# Antibody Fv variants against the Pantoea SPI-1 type III secretion system chaperone SpaK

Target sequence: MDIDLAELVRQALLANGCDASVLGNFDSHSTISLEFNTLPDMLLSLHHDQVLIWMRLCEHHLPHIERCAPALITLLMEAAPFAITDQMQISEDDGYTVLKCLVKPAALQDVDAFSNALEAFYVSAEKFLEVLR

Starting Fv, numbered sequentially along each chain: VH: EVQLQESGPSLVKPSQTLSLTCSVTGDDEYIFLLSWIRKFPGNKLEYMGYIFIAILTNYHPSLKSRISITRDTSKNQYYLQLNSVTTEDTATYYCASGVLSVWGAGTTVTVSS VL: DIVLTQSPATLSVTPGDSVSLSCRASQSVALLDHWYQQKSHESPRLLIKYAFLQASGIPSRFSGSGSGTDFTLSINSVETEDFGMYFCQQDQKNPLTFGGGTKLEIK

Predicted starting complex, target first:
Amino acid sequence: MDIDLAELVRQALLANGCDASVLGNFDSHSTISLEFNTLPDMLLSLHHDQVLIWMRLCEHHLPHIERCAPALITLLMEAAPFAITDQMQISEDDGYTVLKCLVKPAALQDVDAFSNALEAFYVSAEKFLEVLR
Amino acid sequence: EVQLQESGPSLVKPSQTLSLTCSVTGDDEYIFLLSWIRKFPGNKLEYMGYIFIAILTNYHPSLKSRISITRDTSKNQYYLQLNSVTTEDTATYYCASGVLSVWGAGTTVTVSS
Amino acid sequence: DIVLTQSPATLSVTPGDSVSLSCRASQSVALLDHWYQQKSHESPRLLIKYAFLQASGIPSRFSGSGSGTDFTLSINSVETEDFGMYFCQQDQKNPLTFGGGTKLEIK
């Protein structure tokens, strides 16, 4: 599947009445940034013909992660139907706690499916952020 | 800090449409997920629904046929419309952001003839 | 809809007492139970998130426990500013629902 990720994102935002100012710096080569005022940036990358949605939740601080672990695990166990594995992932990357998933091909088929995946990721990300605040 | 303020009429007659505005001010004036909640006499809280970005909405099933949550992106304002109100819609109405961590001050609406 | 049942409906206490407020869910909400305080003429304030995590700026005398269907908000040594309404809320399943509230009042 040959995906024009930038066009898919643009079409989804326009179809939902969102003006282009939500788009951050447009990286035409690998990563698209969606800038939110109340959340960290939502990042979209194309890796090996798969779409990764990811977010840097906070700086990585192991004692804080350990305190929040029961809540984090509870959220990780929830289903994420838009993700290939049906679940979200958390990792440490470059000093940050990162929330991420690979998007199902079905969620990339059209603008409506992709818009629903973006909404679902956003709603889930807010829960993870609230745990970590 | 983000601040939310509800405004609208304090009295609405039965069968009319209740229209409320949530105004967003402060350091962060753009909210991507905004919710409406109401508190009935007797202290019962009901989550009414949310709007994501500008168009995507999610409503309480019992209100779905008569509720509308919308946004005016040019004014950074959000709107609640509730059609065909009855005295049972008398409540204090709140807007709230995100995971209900920031709430407006609330506005009390009485529905009576 | 997931029904949250709070008990007791009213708690009359003297400042300095320690109290526990109960929230029971009609089905499991895992740890997705949250507690709010609402004083007279104020909007709700988040106290406890995800059953046991204190919200920012909340005094240490407030704590939460429980999982699944049974949750408790504990207040050690109630202070005069603590009187008001307390609500639990779940966000495991849409629609989001609140408990009926417990009124904490001075004896």
């Amino acid at each position: 599947m040959d995906i024009d990720l930038a066009e898919l994102v643009r079409q989804a935002l326009l179809a939902n009445g969102c003006d282009a100012s939500v788009l951050g710096n447009f990286d035409s080569h690998s990563t698209i940034s969606l800038e939110f005022n109340t959340l960290p940036d939502m990042l979209l990358s194309l890796h090996h013909d798969q779409v990764l949605i990811w977010m840097r939740l906070c700086e990585h601080h192991l004692p804080h992660i350990e305190r929040c672990a029961p809540a984090l695990i509870t959220l990780l166990m929830e289903a994420a139907p838009f993700a290939i594995t049906d679940q979200m992932q958390i990792s440490e990357d470059d000093g940050y706690t990162v929330l991420k998933c690979l998007v199902k091909p079905a969620a990339l088929q059209d603008v409506d499916a992709f818009s629903n995946a973006l909404e679902a990721f956003y709603v889930s990300a807010e829960k993870f952020l609230e745990v970590l605040r | 800090e983000v601040q939310l303020q509800e405004s609208g009429p304090s009295l609405v007659k039965p069968s009319q449409t209740l229209s409320l505005t949530c105004s967003v001010t402060g350091d962060d004036e753009y909210i991507f997920l905004l919710s409406w909640i109401r508190k009935f006499p007797g202290n019962k809280l009901e989550y009414m629904g949310y709007i994501f970005i500008a168009i995507l909405t999610n409503y309480h099933p019992s209100l779905k046929s008569r509720i509308s949550i919308t946004r005016d992106t040019s004014k950074n304002q959000y709107y609640l419309q509730l059609n065909s109100v009855t005295t049972e819609d008398t409540a204090t109405y709140y807007c709230a952001s995100g995971v209900l961590s920031v709430w407006g001050a609330g506005t009390t609406v009485t529905v009576s003839s | 809809d997931i029904v949250l049942t709070q008990s007791p409906a009213t708690l009359s206490v003297t400042p300095g007492d320690s109290v526990s407020l109960s929230c029971r869910a009609s089905q499991s909400v895992a740890l997705l139970d949250h507690w709010y305080q609402q004083k007279s003429h104020e909007s709700p304030r988040l106290l406890i998130k995800y059953a046991f995590l204190q919200a920012s700026g909340i005094p240490s005398r407030f704590s939460g426990s429980g999982s699944g269907t049974d949750f408790t908000l504990s207040i050690n040594s109630v202070e005069t500013e603590d009187f008001g309404m307390y609500f639990c809320q779940q966000d495991q399943k849409n629609p989001l629902t609140f408990g009926g509230g417990t009124k904490l009042e001075i004896k």

All structures and binding effects described here are computed predictions, not measurements.

## 1. Heavy Phe32 to Leu, light Phe52 to Met

This mutant is expected to reduce affinity sharply relative to the starting design, which remains the incumbent. Heavy Phe32, in CDR-H1, lies against target Val22, Phe36 and Tyr122, while light Phe52, in CDR-L2, rests on target Pro70. The mutant yields no reliable model of the complex. Both substitutions replace a flat ring with an aliphatic side chain, but their effects cannot be separated.

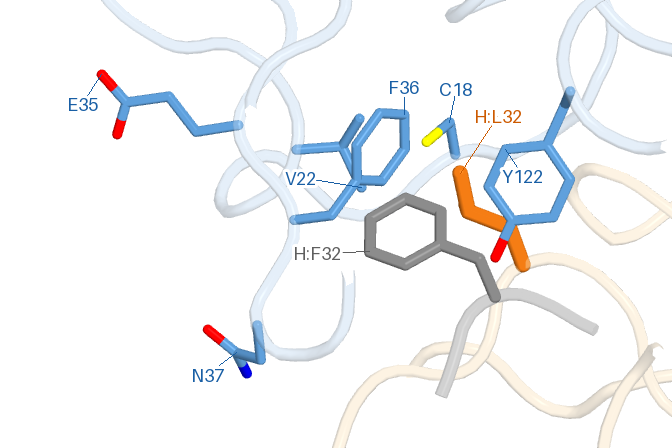
Heavy Phe32 (gray) to Leu (orange), with target residues in blue, including Val22, Phe36 and Tyr122. These views use one predicted model apiece and draw its polar contacts as dashes; the discussion ignores those that don't recur across predictions.

## 2. Light Leu53 to Asp

A large loss of affinity is predicted, and the substitution is discarded. Light Leu53, in CDR-L2, touches target Val131; with Asp, the Fv cannot be placed with confidence. A carboxylate is plausibly unwelcome beside this nonpolar side chain and the acidic target Glu130.

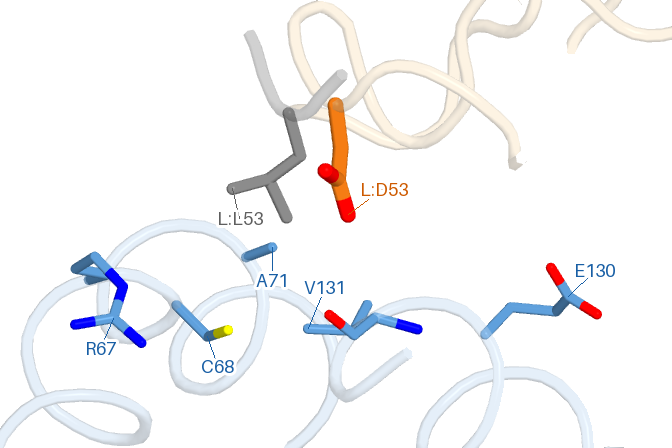
Light Leu53 to Asp, near target Cys68, Glu130 and Val131.

## 3. Light Leu31 to Pro, light Leu53 to Ile

Together these substitutions are expected to reduce affinity greatly, so neither is kept. In the incumbent, light Leu31 of CDR-L1 covers target Pro70 and Thr74, and light Leu53 meets target Val131. The mutant's binding mode is uncertain. Proline may distort the loop, or the β-branched Ile may fit poorly despite being hydrophobic.

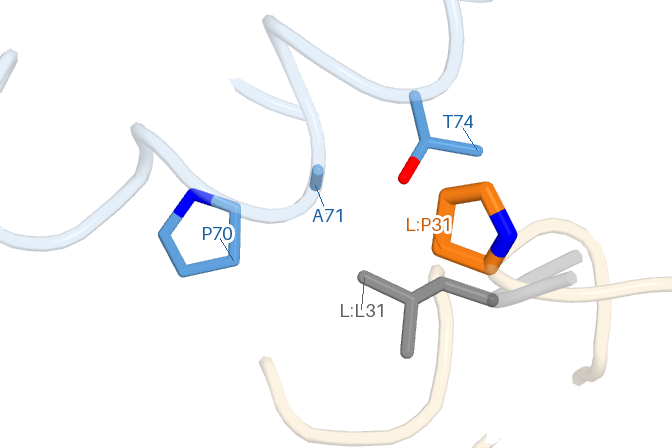
Light Leu31 to Pro, overlaid on the earlier design's pose, with target Pro70, Ala71 and Thr74.

## 4. Light Gln92 to Lys

Lys at this CDR-L3 position is expected to enhance affinity, and the mutant becomes the incumbent. Like the Gln it replaces, it only grazes target Glu78, although heavy Val99 gains a contact with target Lys127. The local contacts do not explain the improvement; attraction between the new positive charge and the glutamate is a reasonable inference.

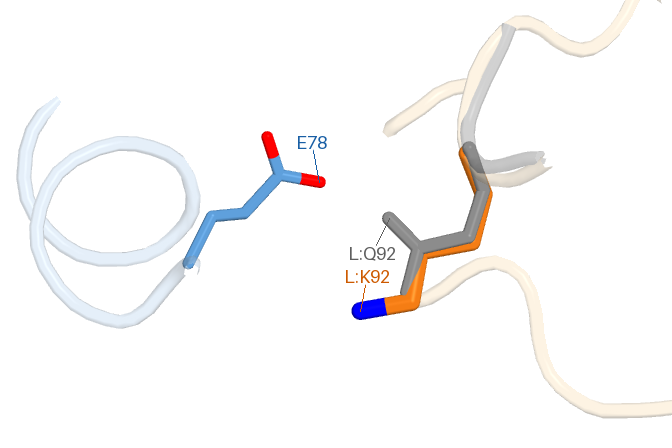
Light Gln92 to Lys, beside target Glu78.

## 5. Light Asp91 to Asn

Predicted affinity is essentially unchanged, and the incumbent stands. Light residue 91, in CDR-L3, hydrogen-bonds to target Lys127 through its backbone both before and after the substitution. That bond needs no side-chain charge, which probably explains the tolerance.

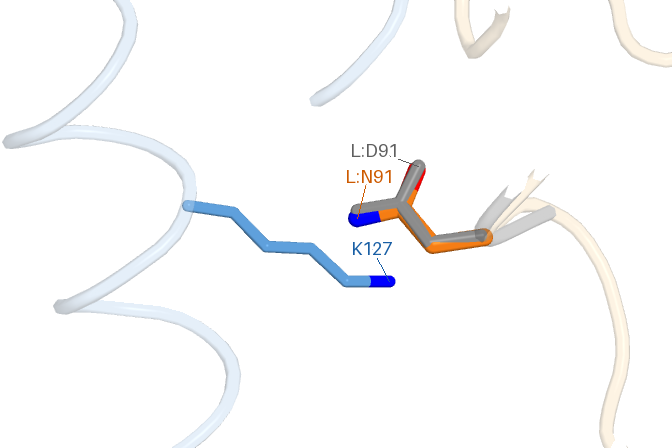
Light Asp91 to Asn, beside target Lys127.

## 6. Heavy Glu29 to Pro, light Tyr50 to Leu

The pair is expected to reduce affinity severely and is dropped. Heavy Glu29, in CDR-H1, contacts target Asn37. Light Tyr50, in CDR-L2, lies against target Ala71, Leu75, Glu130 and Val131 and hydrogen-bonds to the backbone of target Lys127. No dependable pose emerges for the mutant, so a proline-constrained loop and poorer packing by Leu both remain possible causes.

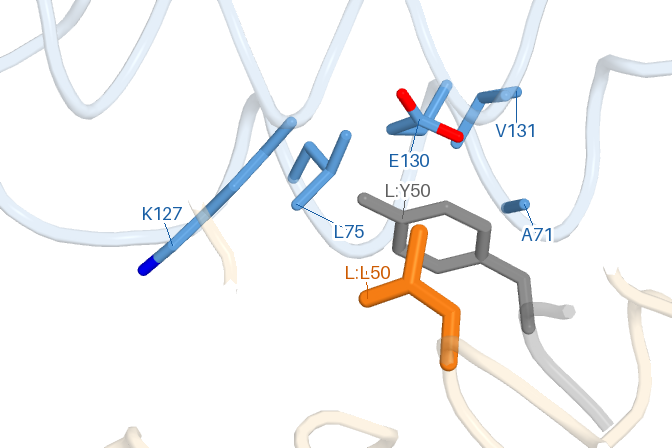
Light Tyr50 to Leu, among target Ala71, Leu75, Lys127, Glu130 and Val131.

## 7. Heavy Leu56 to Arg, light Phe52 to Tyr

This combination is expected to enhance affinity and is adopted as the incumbent. Heavy Leu56, in CDR-H2, offers only nonpolar contact to target Asn16, Ser115 and Glu119. Arg still touches Asn16 and Ser115, but forms a salt bridge with Glu119 and a hydrogen bond to target Asn116. Light Tyr52 keeps the ring on target Pro70, extends the packing to Ala71, and hydrogen-bonds to the backbone of target Arg67 and Ala71.

Heavy Phe52 loses contact with target Leu118, and heavy Ala54 loses its backbone hydrogen bond with target Asn16. The new polar interactions apparently outweigh these losses, though neither substitution can be credited alone.

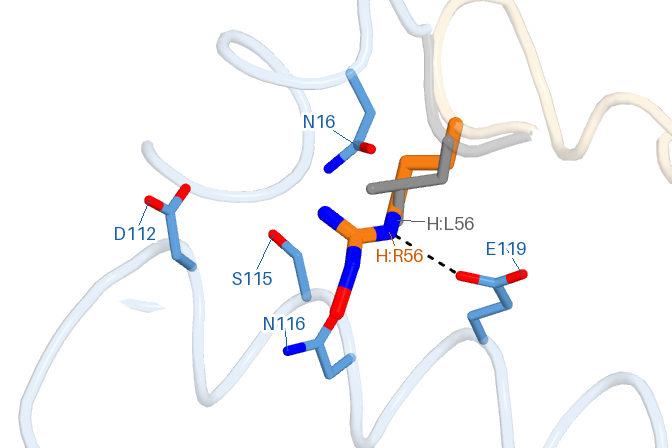
Heavy Leu56 to Arg, with target Asn16, Asp112, Ser115, Asn116 and Glu119.

## 8. Light Tyr50 to Asp, light Lys92 to Ser

Affinity is predicted to fall steeply, and the incumbent is retained. Light Asp50 reaches only target Ala71, giving up the rest of the tyrosine's packing and its hydrogen bond. Light Lys92, which in the incumbent now forms a salt bridge with target Glu78, becomes a Ser that scarcely reaches it. An underfilled hydrophobic site and a lost charge pair may both contribute.

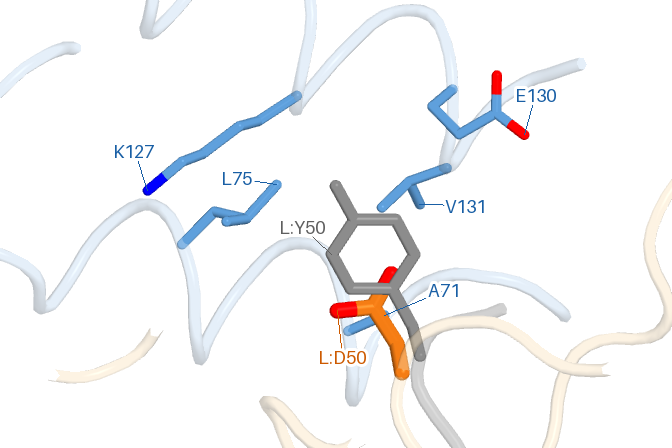
Light Tyr50 to Asp, among target Ala71, Leu75, Lys127, Glu130 and Val131.

## 9. Light Tyr50 to Met

No appreciable change in affinity is expected, so Tyr stays. Light Met50 preserves the contacts with target Ala71, Leu75 and Val131 and adds Thr74. It loses the Glu130 contact and the hydrogen bond to Lys127, while heavy Leu33 leaves target Val123. That hydrogen bond therefore seems dispensable when a long, flexible side chain fills the nonpolar site.

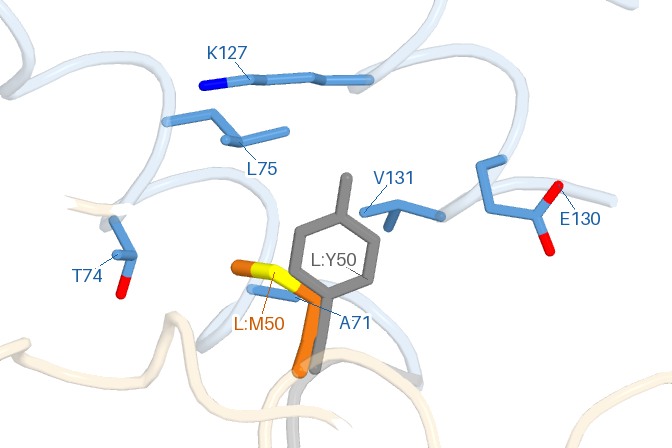
Light Tyr50 to Met, with target Ala71, Thr74, Leu75 and Val131.

## 10. Heavy Phe32 to Val, light Lys49 to Asn

This mutant is expected to reduce affinity and is set aside. Heavy Val32 still meets target Phe36 and Tyr122 but not Val22. Light Lys49, a framework residue, forms a salt bridge with target Glu130 and hydrogen-bonds to the backbone of Glu130 and Arg133; the shorter, neutral Asn only brushes Glu130. Heavy Leu33 also loses target Val123.

A restored backbone hydrogen bond between heavy Ala54 and target Asn16, and a new salt bridge between light Asp91 and target Lys127, evidently do not compensate.

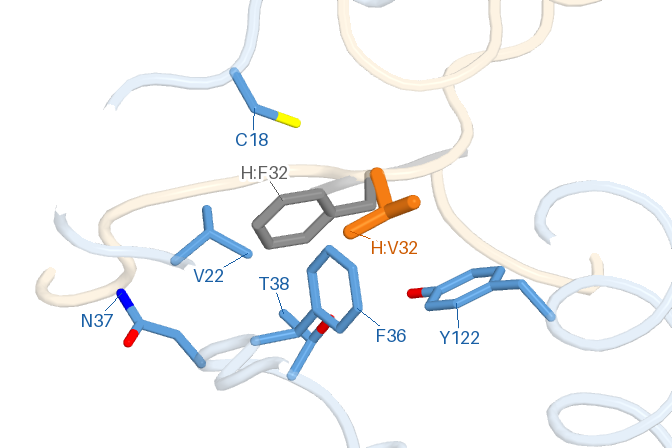
Heavy Phe32 to Val, near target Val22, Phe36 and Tyr122.

## 11. Heavy Ile53 to Gln

The substitution leaves predicted affinity about level and is not carried forward. Like Ile, Gln at this CDR-H2 position rests on target Cys18, and its amide adds a hydrogen bond to target Asn16. Heavy Leu33 again loses target Val123. The new bond may do little more than repay the cost of removing water from the amide.

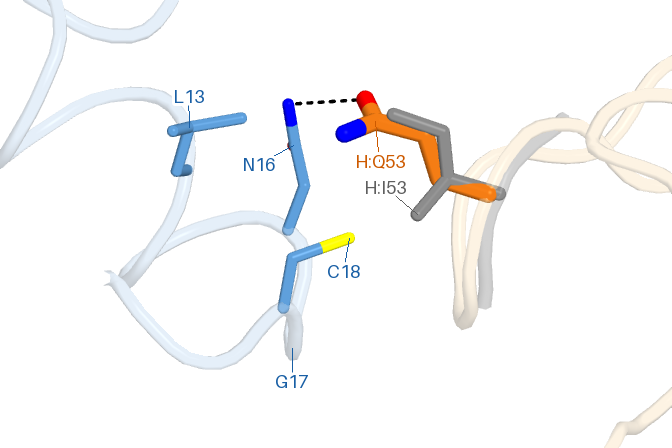
Heavy Ile53 to Gln, beside target Asn16, Gly17 and Cys18.

## 12. Heavy Phe32 to Tyr, heavy Tyr50 to Ala

Affinity is expected to remain much the same, leaving the incumbent in place. Heavy Tyr32 keeps a ring against target Phe36 and Tyr122 but loses Val22. Heavy Ala50, in CDR-H2, gives up the tyrosine's hydrogen bond to target Glu119 and makes no persistent contact, while heavy Leu33 loses target Tyr122 and Val123. These losses do not explain the neutral outcome, although heavy Arg56 may engage Glu119 well enough alone.

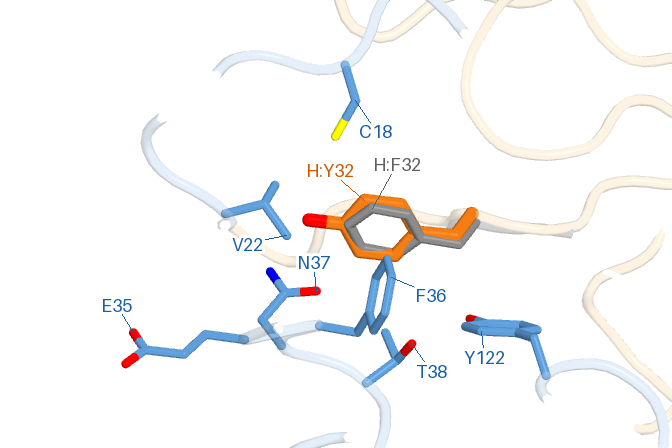
Heavy Phe32 to Tyr, near target Val22, Phe36 and Tyr122.

## 13. Heavy Phe52 to Glu, light Tyr50 to Val

These substitutions are expected to reduce affinity markedly and are rejected. Heavy Phe52, in CDR-H2, lies against target Glu119 and Tyr122; Glu loses the Tyr122 contact and sets a like charge beside Glu119. Light Val50 retains only target Ala71 and Val131. Heavy Tyr50 also loses its hydrogen bond to Glu119, and heavy Leu33 and Ala54 leave target Tyr122 and Gly17, respectively. Charge repulsion probably compounds the poorer packing.

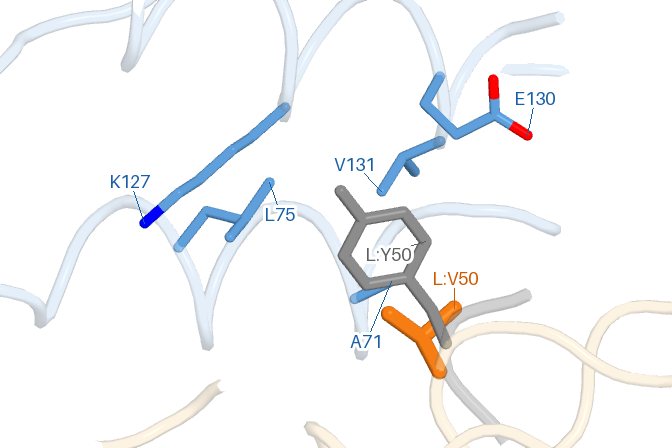
Light Tyr50 to Val, among target Ala71, Leu75, Lys127 and Val131.

## 14. Light Tyr50 to Val, light Tyr52 to Phe

Lower affinity is predicted, and the incumbent keeps both tyrosines. Light Val50 again touches only target Ala71 and Val131, missing Leu75, which both Tyr and Met reach. Light Phe52 stays on target Pro70 and Ala71 but lacks the hydroxyl that bonds to the target backbone. Heavy Leu33 loses target Val123. The decline is milder than in mutant 13, which shares Val50, consistent with heavy Glu52 carrying a cost of its own.

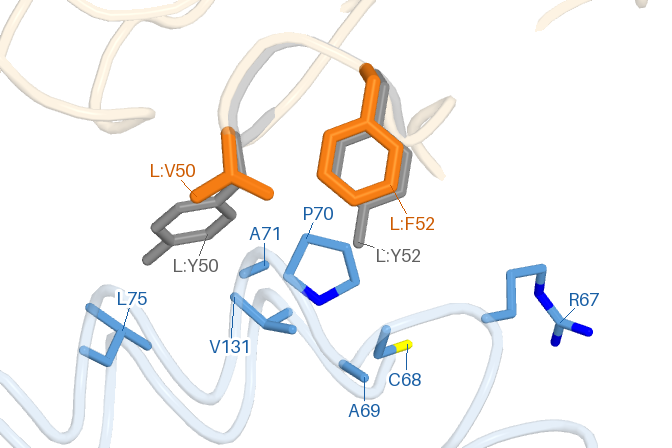
Light Tyr50 to Val and light Tyr52 to Phe, with target Arg67, Pro70, Ala71, Leu75 and Val131.

## 15. Heavy Ile55 to Thr, light Leu32 to Met

The mutant is expected to enhance affinity and replaces the incumbent. Heavy Ile55, in CDR-H2, touches target Asn16 and Gly17; Thr keeps the Asn16 contact and hydrogen-bonds to the backbone of target Ala15. Light Met32, in CDR-L1, retains the leucine's contact with target Thr74 and extends to Glu78. Heavy Phe52 regains target Leu118, and heavy Ala54 regains its backbone hydrogen bond with Asn16. A small polar residue may seat CDR-H2 better, but the longer reach of Met could matter as well.

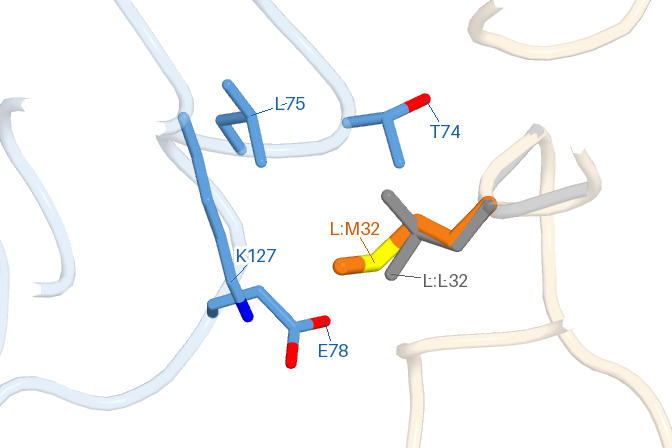
Light Leu32 to Met, with target Thr74, Leu75 and Glu78.

## The best design and what SpaK favors

Mutant 15 is the best overall, with far higher predicted affinity than the starting design and a confidently modelled interface. It carries heavy Thr55 and Arg56 together with light Met32, Tyr52 and Lys92.

Final Fv: VH: EVQLQESGPSLVKPSQTLSLTCSVTGDDEYIFLLSWIRKFPGNKLEYMGYIFIATRTNYHPSLKSRISITRDTSKNQYYLQLNSVTTEDTATYYCASGVLSVWGAGTTVTVSS VL: DIVLTQSPATLSVTPGDSVSLSCRASQSVALMDHWYQQKSHESPRLLIKYAYLQASGIPSRFSGSGSGTDFTLSINSVETEDFGMYFCQQDKKNPLTFGGGTKLEIK

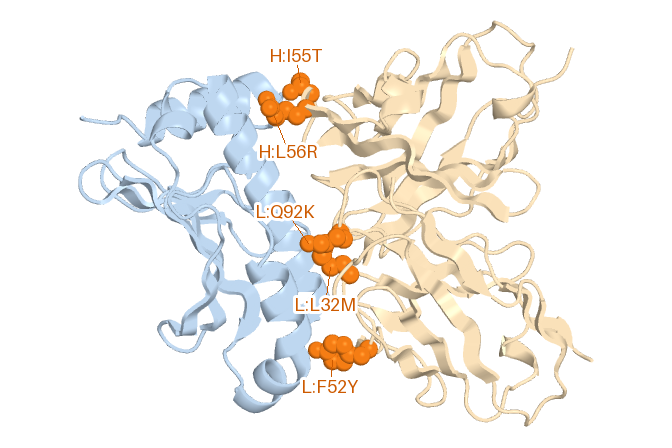
The final complex, with the target pale blue, the binder pale orange and the side chains that differ from the start as orange spheres.

The predictions favor positive charges facing the target's acidic residues: heavy Arg56 at Glu119 and Asp112, light Lys92 at Glu78, and light Lys49 at Glu130. They also favor hydroxyls that reach the target backbone, as heavy Thr55 does at Ala15 and light Tyr52 at Arg67 and Ala71. Of these residues, only light Lys92 is supported by a single substitution.

Hydrophobic packing appears to carry the rest. Around target Phe36 and Tyr122, the models favor aromatic rings at heavy 32 and 52. Light 50 suits Tyr or Met, long enough to span target Ala71, Leu75 and Val131. Leu is best retained at light 31 and 53, and Met fits at light 32. Heavy 53 accepts Gln, light 91 accepts Asn, and heavy 50 accepts Ala, at least alongside heavy Tyr32.

The clearest change to avoid is Asp at light 53. On evidence from paired substitutions only, the predictions also disfavor acidic residues at light 50 or heavy 52, Leu or Val at light 50 or heavy 32, loss of the light-chain lysines at 49 and 92, and proline at heavy 29 or light 31.